# Editing a nanobody against a PIN domain-containing protein

Our target was a PIN domain-containing protein from Balneolaceae.

Target sequence: MTFLDTNICLDLLAKRSPWHEDAEQLVAFHIKKSMKLGVSTISIPILTFLLKRYHKEIDTKNVLCNLIKFIGLLDVNRKMTEAAINSTWKDIEDCMQYECARYHNALMIITRNKQDFNQSEIPVMTSAEWVKEFCN

Starting nanobody, numbered sequentially rather than by an antibody scheme: QVQLQESGGGLVQAGGSLRLSCAASGTSIERYNLGWYRQAPGKERELVAGINAFGMPDYADSVKSRFTISRDNAKNTVYLQMNSLKPEDTAVYYCAARDIADPSLRYWGQGTQVTVSS

Structure prediction before any mutation:
Amino acid sequence: MTFLDTNICLDLLAKRSPWHEDAEQLVAFHIKKSMKLGVSTISIPILTFLLKRYHKEIDTKNVLCNLIKFIGLLDVNRKMTEAAINSTWKDIEDCMQYECARYHNALMIITRNKQDFNQSEIPVMTSAEWVKEFCN
Amino acid sequence: QVQLQESGGGLVQAGGSLRLSCAASGTSIERYNLGWYRQAPGKERELVAGINAFGMPDYADSVKSRFTISRDNAKNTVYLQMNSLKPEDTAVYYCAARDIADPSLRYWGQGTQVTVSS
């Protein structure tokens, strides 16, 4: 399973240039090869806020419903949350995503900002790096 | 195999409105990025509006705020509502579908003529 940081989901949903093309190719490859994608439950409130703020005319619930048909929604429990709060990670949200990815046996984390995951024991790539390594 | 059929084109006066429909058959559109393209005489085919599999729309600058793309997955149909039409919008309008899992595969409709008189 390949775990997606919130910013990758936003690139897909909002077609954010220049990153959306590589994110789209990454997702296309996973679906075509029947490889699993995952996103944490904590990403949903964040995506809701951003979509409502910057894309006011869309049906946010419908968009998120469609997203999770292609990307598995992964639970974040109390144990993962406590681990993130007690961690050395500067950003608790990023640590909660990492703990979610770890608990669900992710083989890879995809993010725009690799530095945010510099303490990850799971391999971390950008969408561009992943596409270059696995789609060529 | 996806087959696309456009309808709703015609002749309309400037300032008028039209709604184009594109009915898909052969598969569910749920997993498809959908779009409307147009080609005026002597010009290249250009993107007018897209709507991805998640329901997020995108528009060419020339039609922004005047045109609205939407999709109804239950009816296997994509729509283009065209308001405040201008003579410059005169073109053949084509529906397009692209599988999110295989973006190299693009399907086209036959096109529908839109003519905007001054």
């Amino acid at each position: 399973m390949t775990f997606l940081d919130t910013n990758i989901c936003l690139d897909l949903l909002a077609k954010r240039s220049p990153w959306h093309e590589d994110a789209e190719q990454l997702v296309a490859f996973h679906i075509k090869k029947s490889m699993k994608l995952g996103v944490s439950t904590i990403s949903i409130p964040i995506l809701t806020f951003l979509l409502k703020r910057y894309h006011k005319e869309i049906d946010t619930k419908n968009v998120l419903c469609n997203l999770i048909k292609f990307i598995g929604l992964l639970d974040v429990n109390r144990k993962m949350t406590e681990a993130a709060i007690n961690s050395t990670w500067k950003d608790i949200e990023d640590c909660m995503q990492y703990e979610c990815a770890r608990y669900h046996n992710a083989l890879m984390i995809i993010t725009r900002n690799k530095q945010d995951f510099n303490q990850s024991e799971i391999p971390v790539m950008t969408s561009a790096e992943w596409v270059k390594e696995f789609c060529n | 195999q996806v087959q696309l059929q456009e309808s709703g084109g015609g002749l309309v006066q400037a300032g008028g409105s039209l709604r184009l429909s594109c009915a898909a058959s052969g598969t569910s559109i749920e997993r498809y990025n959908l779009g409307w393209y147009r080609q005026a005489p002597g010009k290249e085919r250009e993107l007018v509006a897209g709507i991805n599999a998640f329901g997020m729309p995108d528009y060419a600058d020339s039609v922004k705020s005047r045109f609205t793309i939407s999709r109804d997955n239950a009816k296997n149909t994509v729509y283009l509502q065209m308001n405040s039409l201008k003579p410059e919008d005169t073109a053949v309008y084509y529906c397009a579908a692209r599988d999110i899992a295989d973006p190299s595969l693009r399907y086209w409709g036959q096109g529908t003529q839109v003519t905007v008189s001054s």

All the structures and binding outcomes here were computed, and none was measured.

## CDR3 and the helix facing it

In trial 1, P103→Y was predicted to have essentially no effect on binding when introduced into this binder. The proline, in CDR3, had rested against target A28, and the tyrosine leaned on target Q25 instead, while binder R31 lost touch with target I31. The larger ring apparently just traded contacts, and the starting sequence remained the working design.

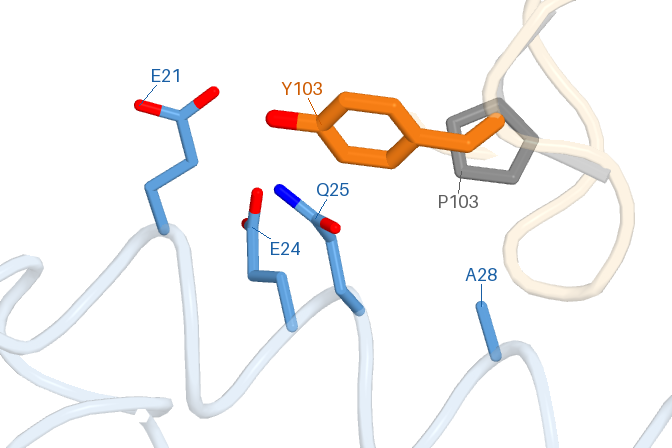
Binder edit P103→Y is shown with the old side chain in gray, the new one in orange, and target E21, E24, Q25 and A28 in blue. Throughout, dashed lines are the polar contacts of just the one model drawn; the discussion ignores those that don't recur across predictions.

Trial 2 was I100→Q + D102→Q, which on this prediction would make binding much weaker. Binder I100 had grazed target A28, I31 and F70, and binder D102 had formed a salt bridge with target K32. With the glutamines, the nanobody could not be placed reliably. Losing the hydrophobic side chain, the charge or both might explain that, and neither edit was kept.

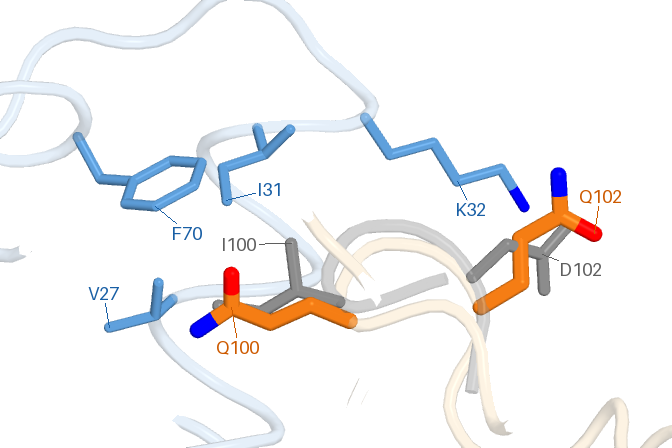
Binder edits I100→Q + D102→Q appear beside target V27, I31, K32 and F70.

## CDR2 and the hydrophobic patch

Relative to the working design, F54→Y in trial 3 seemed to favor complex formation in the model. The phenylalanine had nestled against target L12, L13, L67 and F70, with its backbone hydrogen-bonded to target N66. Tyrosine retained all of this except the L12 contact. An aromatic ring plausibly suited such a greasy surface, but the contacts did not explain why the hydroxyl helped. Y54 joined the working design.

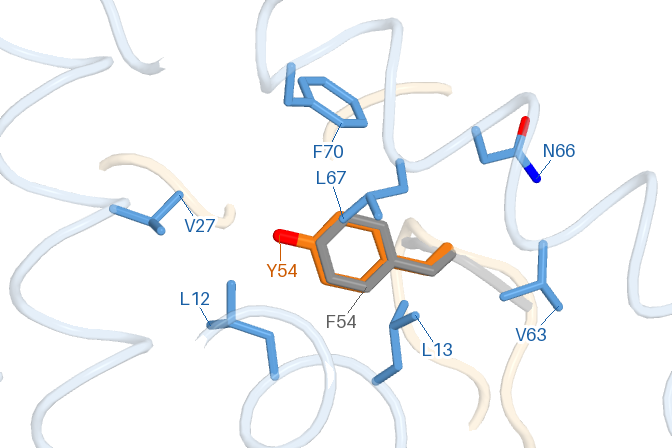
Binder edit F54→Y is shown among target L12, L13, N66, L67 and F70.

Trial 4, Y54→E, is worth a look because it was predicted to impair binding severely. The tyrosine had covered target L13, L67 and F70, whereas the glutamate variant found no convincing position. Burying a carboxylate among nonpolar side chains is costly, and losing the ring probably added to that cost. Tyrosine stayed.

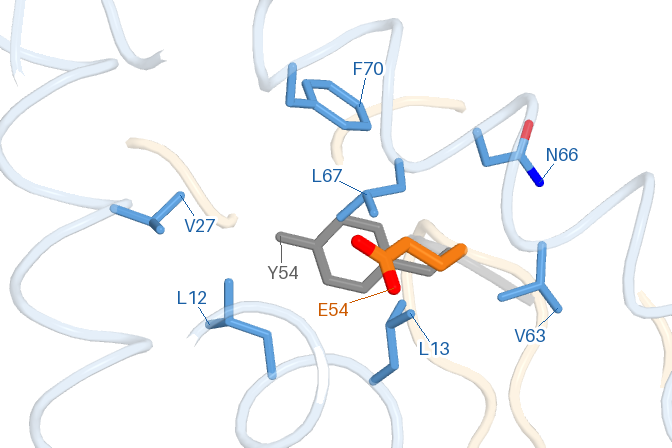
Binder edit Y54→E is laid onto the earlier design's pose, near target L13, N66, L67 and F70.

When introduced in trial 5, N52→D + M56→E greatly impaired predicted binding. Binder N52 had only brushed target L12 and L13, but binder M56 had reached among target L13, L51, H55, I58 and V63. No dependable complex emerged for the variant. This largely nonpolar surface probably disfavored the added charges, though we cannot divide the blame between them. Both were dropped.

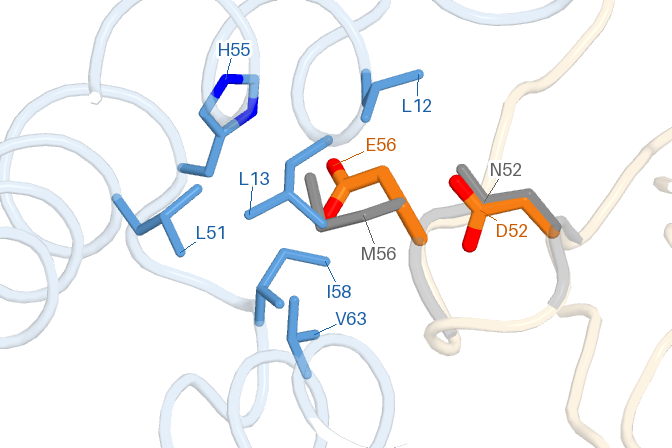
Binder edits N52→D + M56→E are overlaid on the earlier pose, with target L12, L13, L51, H55, I58 and V63.

On the prediction for trial 6, D58→F would make binding weaker. The aspartate had made a salt bridge with target K15. The phenylalanine lay against target R16 instead, and binder R31 came away from target I31. The new contact was presumably poor compensation for a pair of opposite charges, and the working design kept D58.

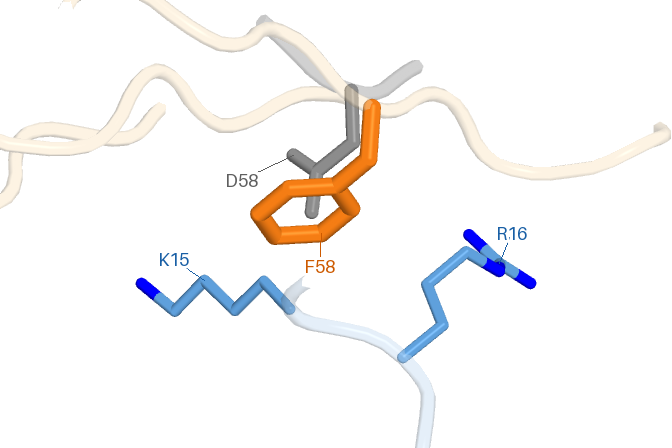
Binder edit D58→F is shown next to target K15 and R16.

Compared with the working design, M56→Y + D102→N in trial 7 seemed to disfavor the modelled complex. The tyrosine still met target L13, H55 and I58, added target A14 and hydrogen-bonded to that histidine, but it gave up target L51 and V63. Binder N52 gained a hydrogen bond to the backbone of target L13, while binder position 102 only skimmed target K32 before and after. Methionine's flexible reach may have mattered more than the new hydrogen bonds, although that edit was not isolated. The pair was set aside.

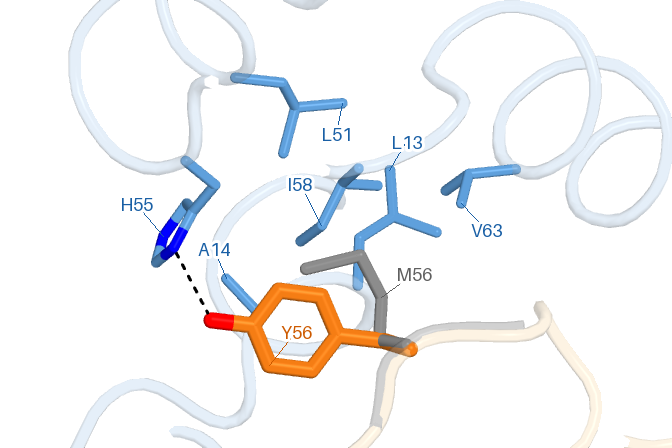
Binder edit M56→Y appears with target L13, A14, L51, H55, I58 and V63.

## The flanks of CDR2 and CDR3

Trial 8, G55→F + P103→L, deserves a look because it improved predicted binding. The glycine had scarcely reached target V63 and N66, whereas the phenylalanine lay against N66. The proline had by now only grazed target A28, whereas the leucine spread across target E24, Q25 and A28. Binder Y54 picked up target L12 but lost its backbone hydrogen bond to target N66, and binder D58 settled against target K15. Either edit could have helped by filling underused space, and both were carried forward.

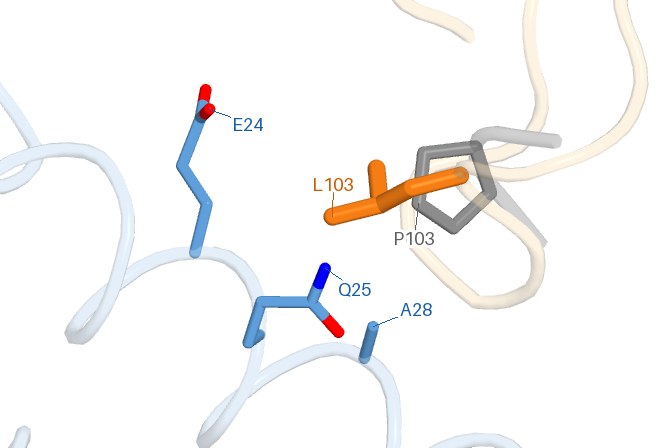
Binder edit P103→L faces target E24, Q25 and A28.

Introduced into this binder in trial 9, L103→V had no appreciable effect on computed binding. Valine kept the contact with target Q25 but not those with target E24 and A28, while binder R98 formed a salt bridge with target E24. The loss and gain may have cancelled out. Leucine remained in the working design.

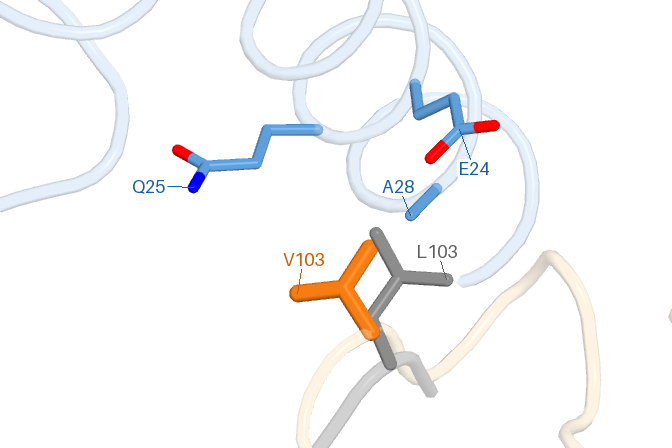
Binder edit L103→V is drawn with target E24, Q25 and A28.

Trial 10 was D99→L, which on this prediction would make binding weaker. Neither side chain made lasting contact with the target. Elsewhere, binder D102 gained a salt bridge with target K32, and binder R31 lost target I31. These shifts gave no clear explanation, though the aspartate might have helped shape CDR3. It was retained.

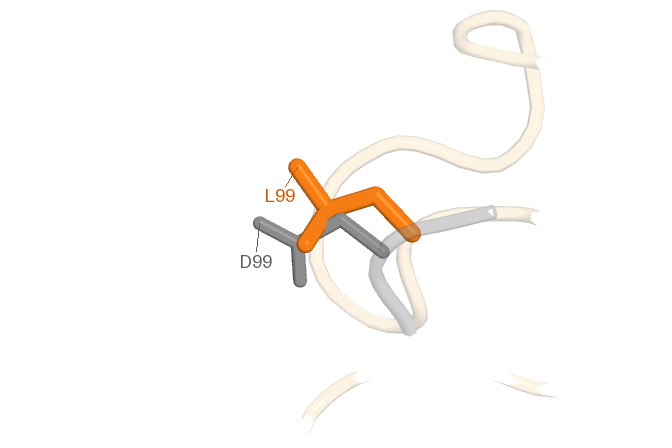
Binder edit D99→L is shown with no target residue close enough to draw.

## The loops around target F70 and I31

Relative to the working design, Y54→G + D58→E in trial 11 seemed to disfavor complex formation strongly in the model. Binder Y54 had lain across target L12, L13, L67 and F70, and binder D58 had paired with target K15. The variant had no trustworthy placement. Since glutamate preserved the charge while glycine removed the whole ring, the missing ring was the likelier cause, though not a proven one. Neither edit survived.

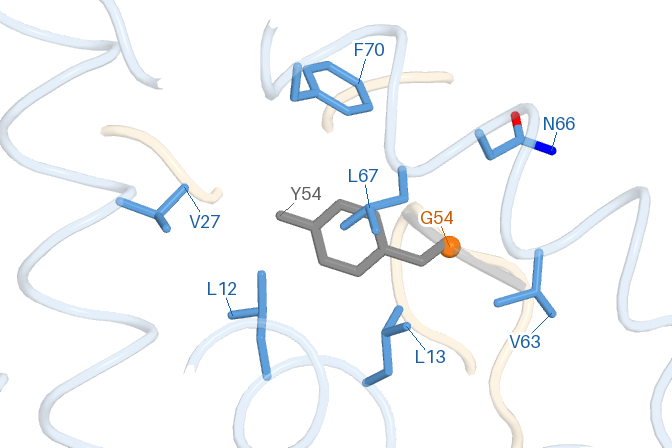
Binder edit Y54→G is superimposed on the earlier pose, among target L12, L13, L67 and F70.

Trial 12, I100→L + A101→S, merits attention because it was predicted to impair binding. Leucine touched target I31 and F70 as isoleucine had, and serine touched target I31 and K32 as alanine had. The losses came elsewhere, as binder R31 left target I31 and binder Y54 left target L12. A subtle change of fit was possible, but the contacts singled out neither edit. The working design stood.

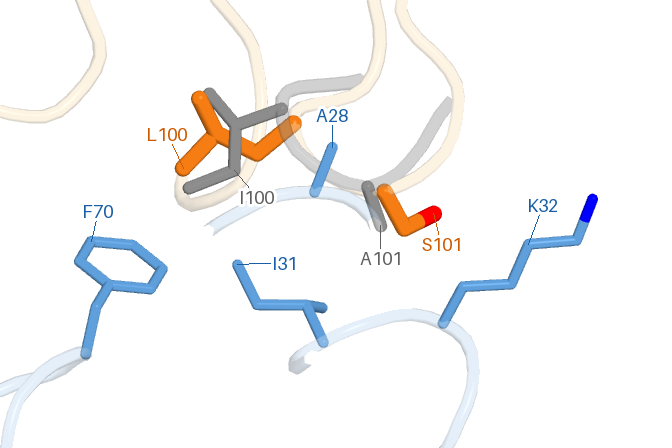
Binder edits I100→L + A101→S appear alongside target A28, I31, K32 and F70.

When introduced together in trial 13, E30→D + A53→V + A101→S left predicted binding about the same. In CDR1, the shorter acid lost the salt bridge with target K69 and merely brushed target F70. Valine pressed against that same F70, which alanine had hardly reached, and serine preserved the contacts with target I31 and K32. Binder R31 lost target I31, and binder D58 sat less snugly against target K15. Gains may have offset losses, and nothing was carried forward.

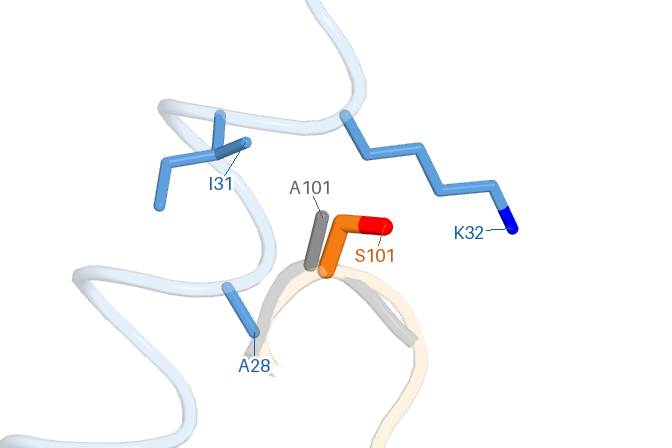
Binder edit A101→S is shown near target A28, I31 and K32.

On the prediction for trial 14, N33→D + Y54→W + F55→L would make binding far weaker. Tryptophan kept the tyrosine's contacts and added target V27 and N66, while leucine met target N62 as well as N66. But binder D33 put a negative charge close to target E24, and binder D58 lost its salt bridge with target K15, although binder R98 gained one with target E24. Charge repulsion or crowding by the larger ring could have outweighed the wider contact. These edits were discarded.

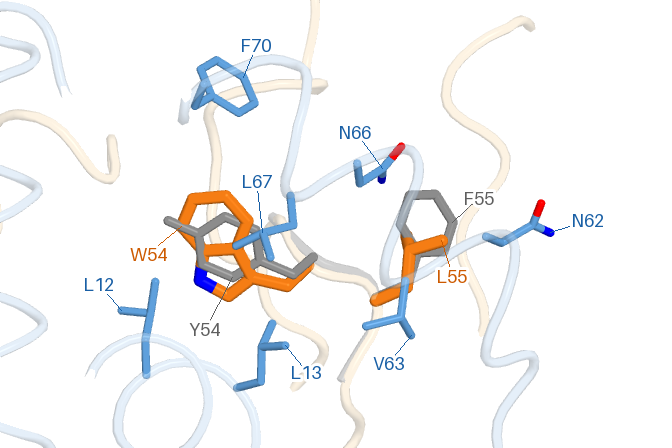
Binder edits Y54→W + F55→L are drawn with target L12, L13, N62, N66, L67 and F70.

Against the working design, A101→I in trial 15 seemed to disfavor the computed complex. Isoleucine met target I31 and K32 just as alanine had, but binder R31 and I100 both lost target I31, and binder D58 loosened against target K15. New polar links, from binder N33 and R98 to target E24 and from binder N52 to the backbone of target L13, did not make up the difference. The bulkier residue probably displaced its neighbors, and alanine stayed.

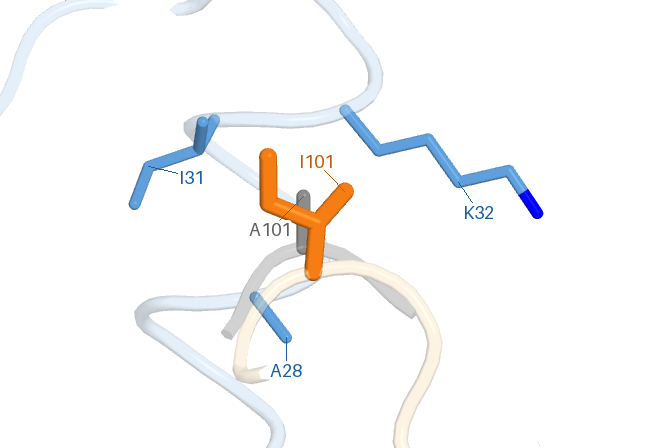
Binder edit A101→I sits beside target A28, I31 and K32.

Trial 16, A53→V + Y54→L + L103→S, is worth a look because it sharply impaired predicted binding. Binder A53 had made only glancing contact, but binder Y54 had covered the hydrophobic patch, and binder L103 had spanned target E24, Q25 and A28. The variant reached no reliable arrangement. Valine had been tolerated in trial 13, in different company, so suspicion fell more on losing the ring or the leucine at 103. The working design was unchanged.

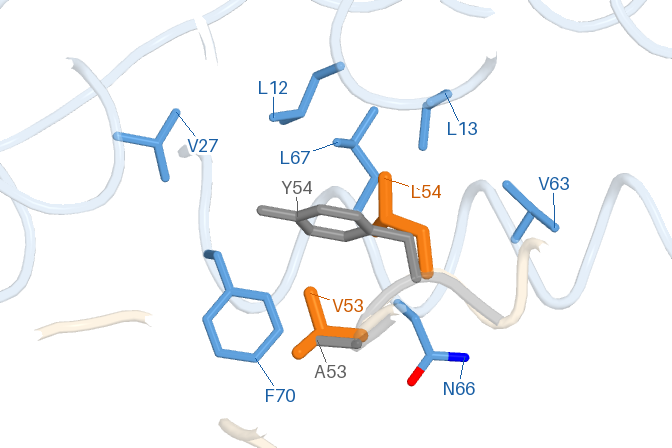
Binder edits A53→V + Y54→L are laid onto the earlier pose, with target L12, L13, N66, L67 and F70.

When introduced in trial 17, N52→S + I100→L + L105→T improved predicted binding. Serine gave up the asparagine's faint contact with target L12 and L13, binder L100 met target I31 and F70 as isoleucine had, and binder position 105 had no consistent partner before or after. Binder Y54 lost target L12, and binder D58 eased off target K15 while keeping its salt bridge. The contacts did not explain the gain, and I100→L had also been in the losing pair of trial 12, so no single edit earned the credit. All three were adopted.

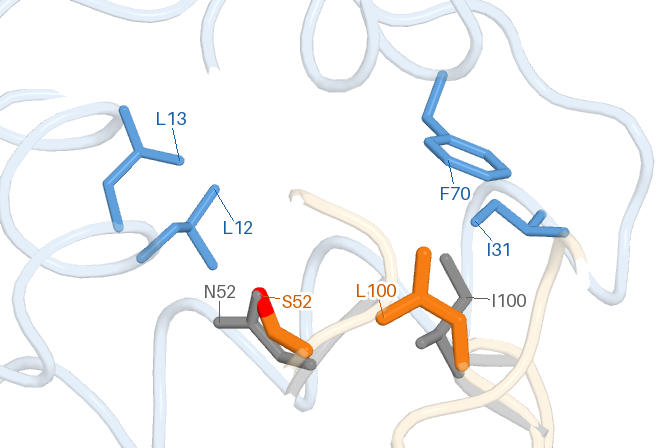
Binder edits N52→S + I100→L appear with target L12, L13, I31 and F70.

Trial 18 was Y54→I, which on this prediction would make binding much weaker. The tyrosine had rested on target L13, L67 and F70, and with isoleucine the binder's position became uncertain. Because this edit came alone, it suggested that hydrophobicity was not enough and that the patch favored a flat aromatic ring. Y54 was kept.

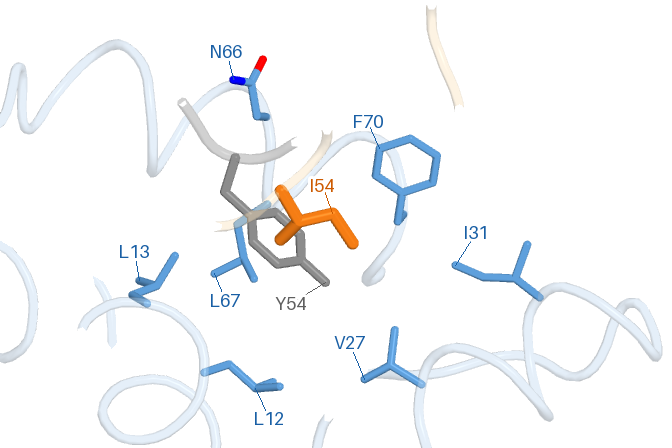
Binder edit Y54→I is overlaid on the earlier pose, near target L12, L13, L67 and F70.

## The interface as a whole

The best design came from trial 17 and carried N52→S + F54→Y + G55→F + I100→L + P103→L + L105→T. It was predicted to bind far better than the starting nanobody, and its interface was modelled with confidence.

Final sequence: QVQLQESGGGLVQAGGSLRLSCAASGTSIERYNLGWYRQAPGKERELVAGISAYFMPDYADSVKSRFTISRDNAKNTVYLQMNSLKPEDTAVYYCAARDLADLSTRYWGQGTQVTVSS

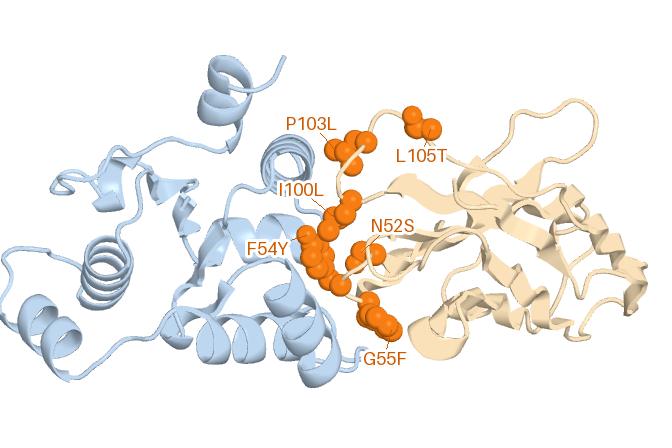
The whole final complex is shown with the target in pale blue, the binder in pale orange and the side chains that differ from the start as orange spheres.

So what did this target want from a binder? Above all, the predictions favored an aromatic ring at binder position 54, tyrosine over phenylalanine, against target L13, L67 and F70. Beside it they favored a flexible, nonpolar M56 reaching target L51 and V63, and an aspartate at 58 paired with target K15.

Around that core, they favored binder F55 against target N62 and N66 together with binder L103 along target E24, Q25 and A28, though valine did about as well at 103. Target I31 was served by isoleucine or leucine at binder position 100 and a small residue at 101. Binder E30 paired with target K69, but a variant lacking that bridge fared about the same.

The predictions argued against a nonaromatic residue at binder position 54, extra bulk at 101, and hydrophobic replacements for binder D58 or D99. Less directly, through combined edits, they also warned against acids facing target E24 or the nonpolar surface beneath binder positions 52 and 56.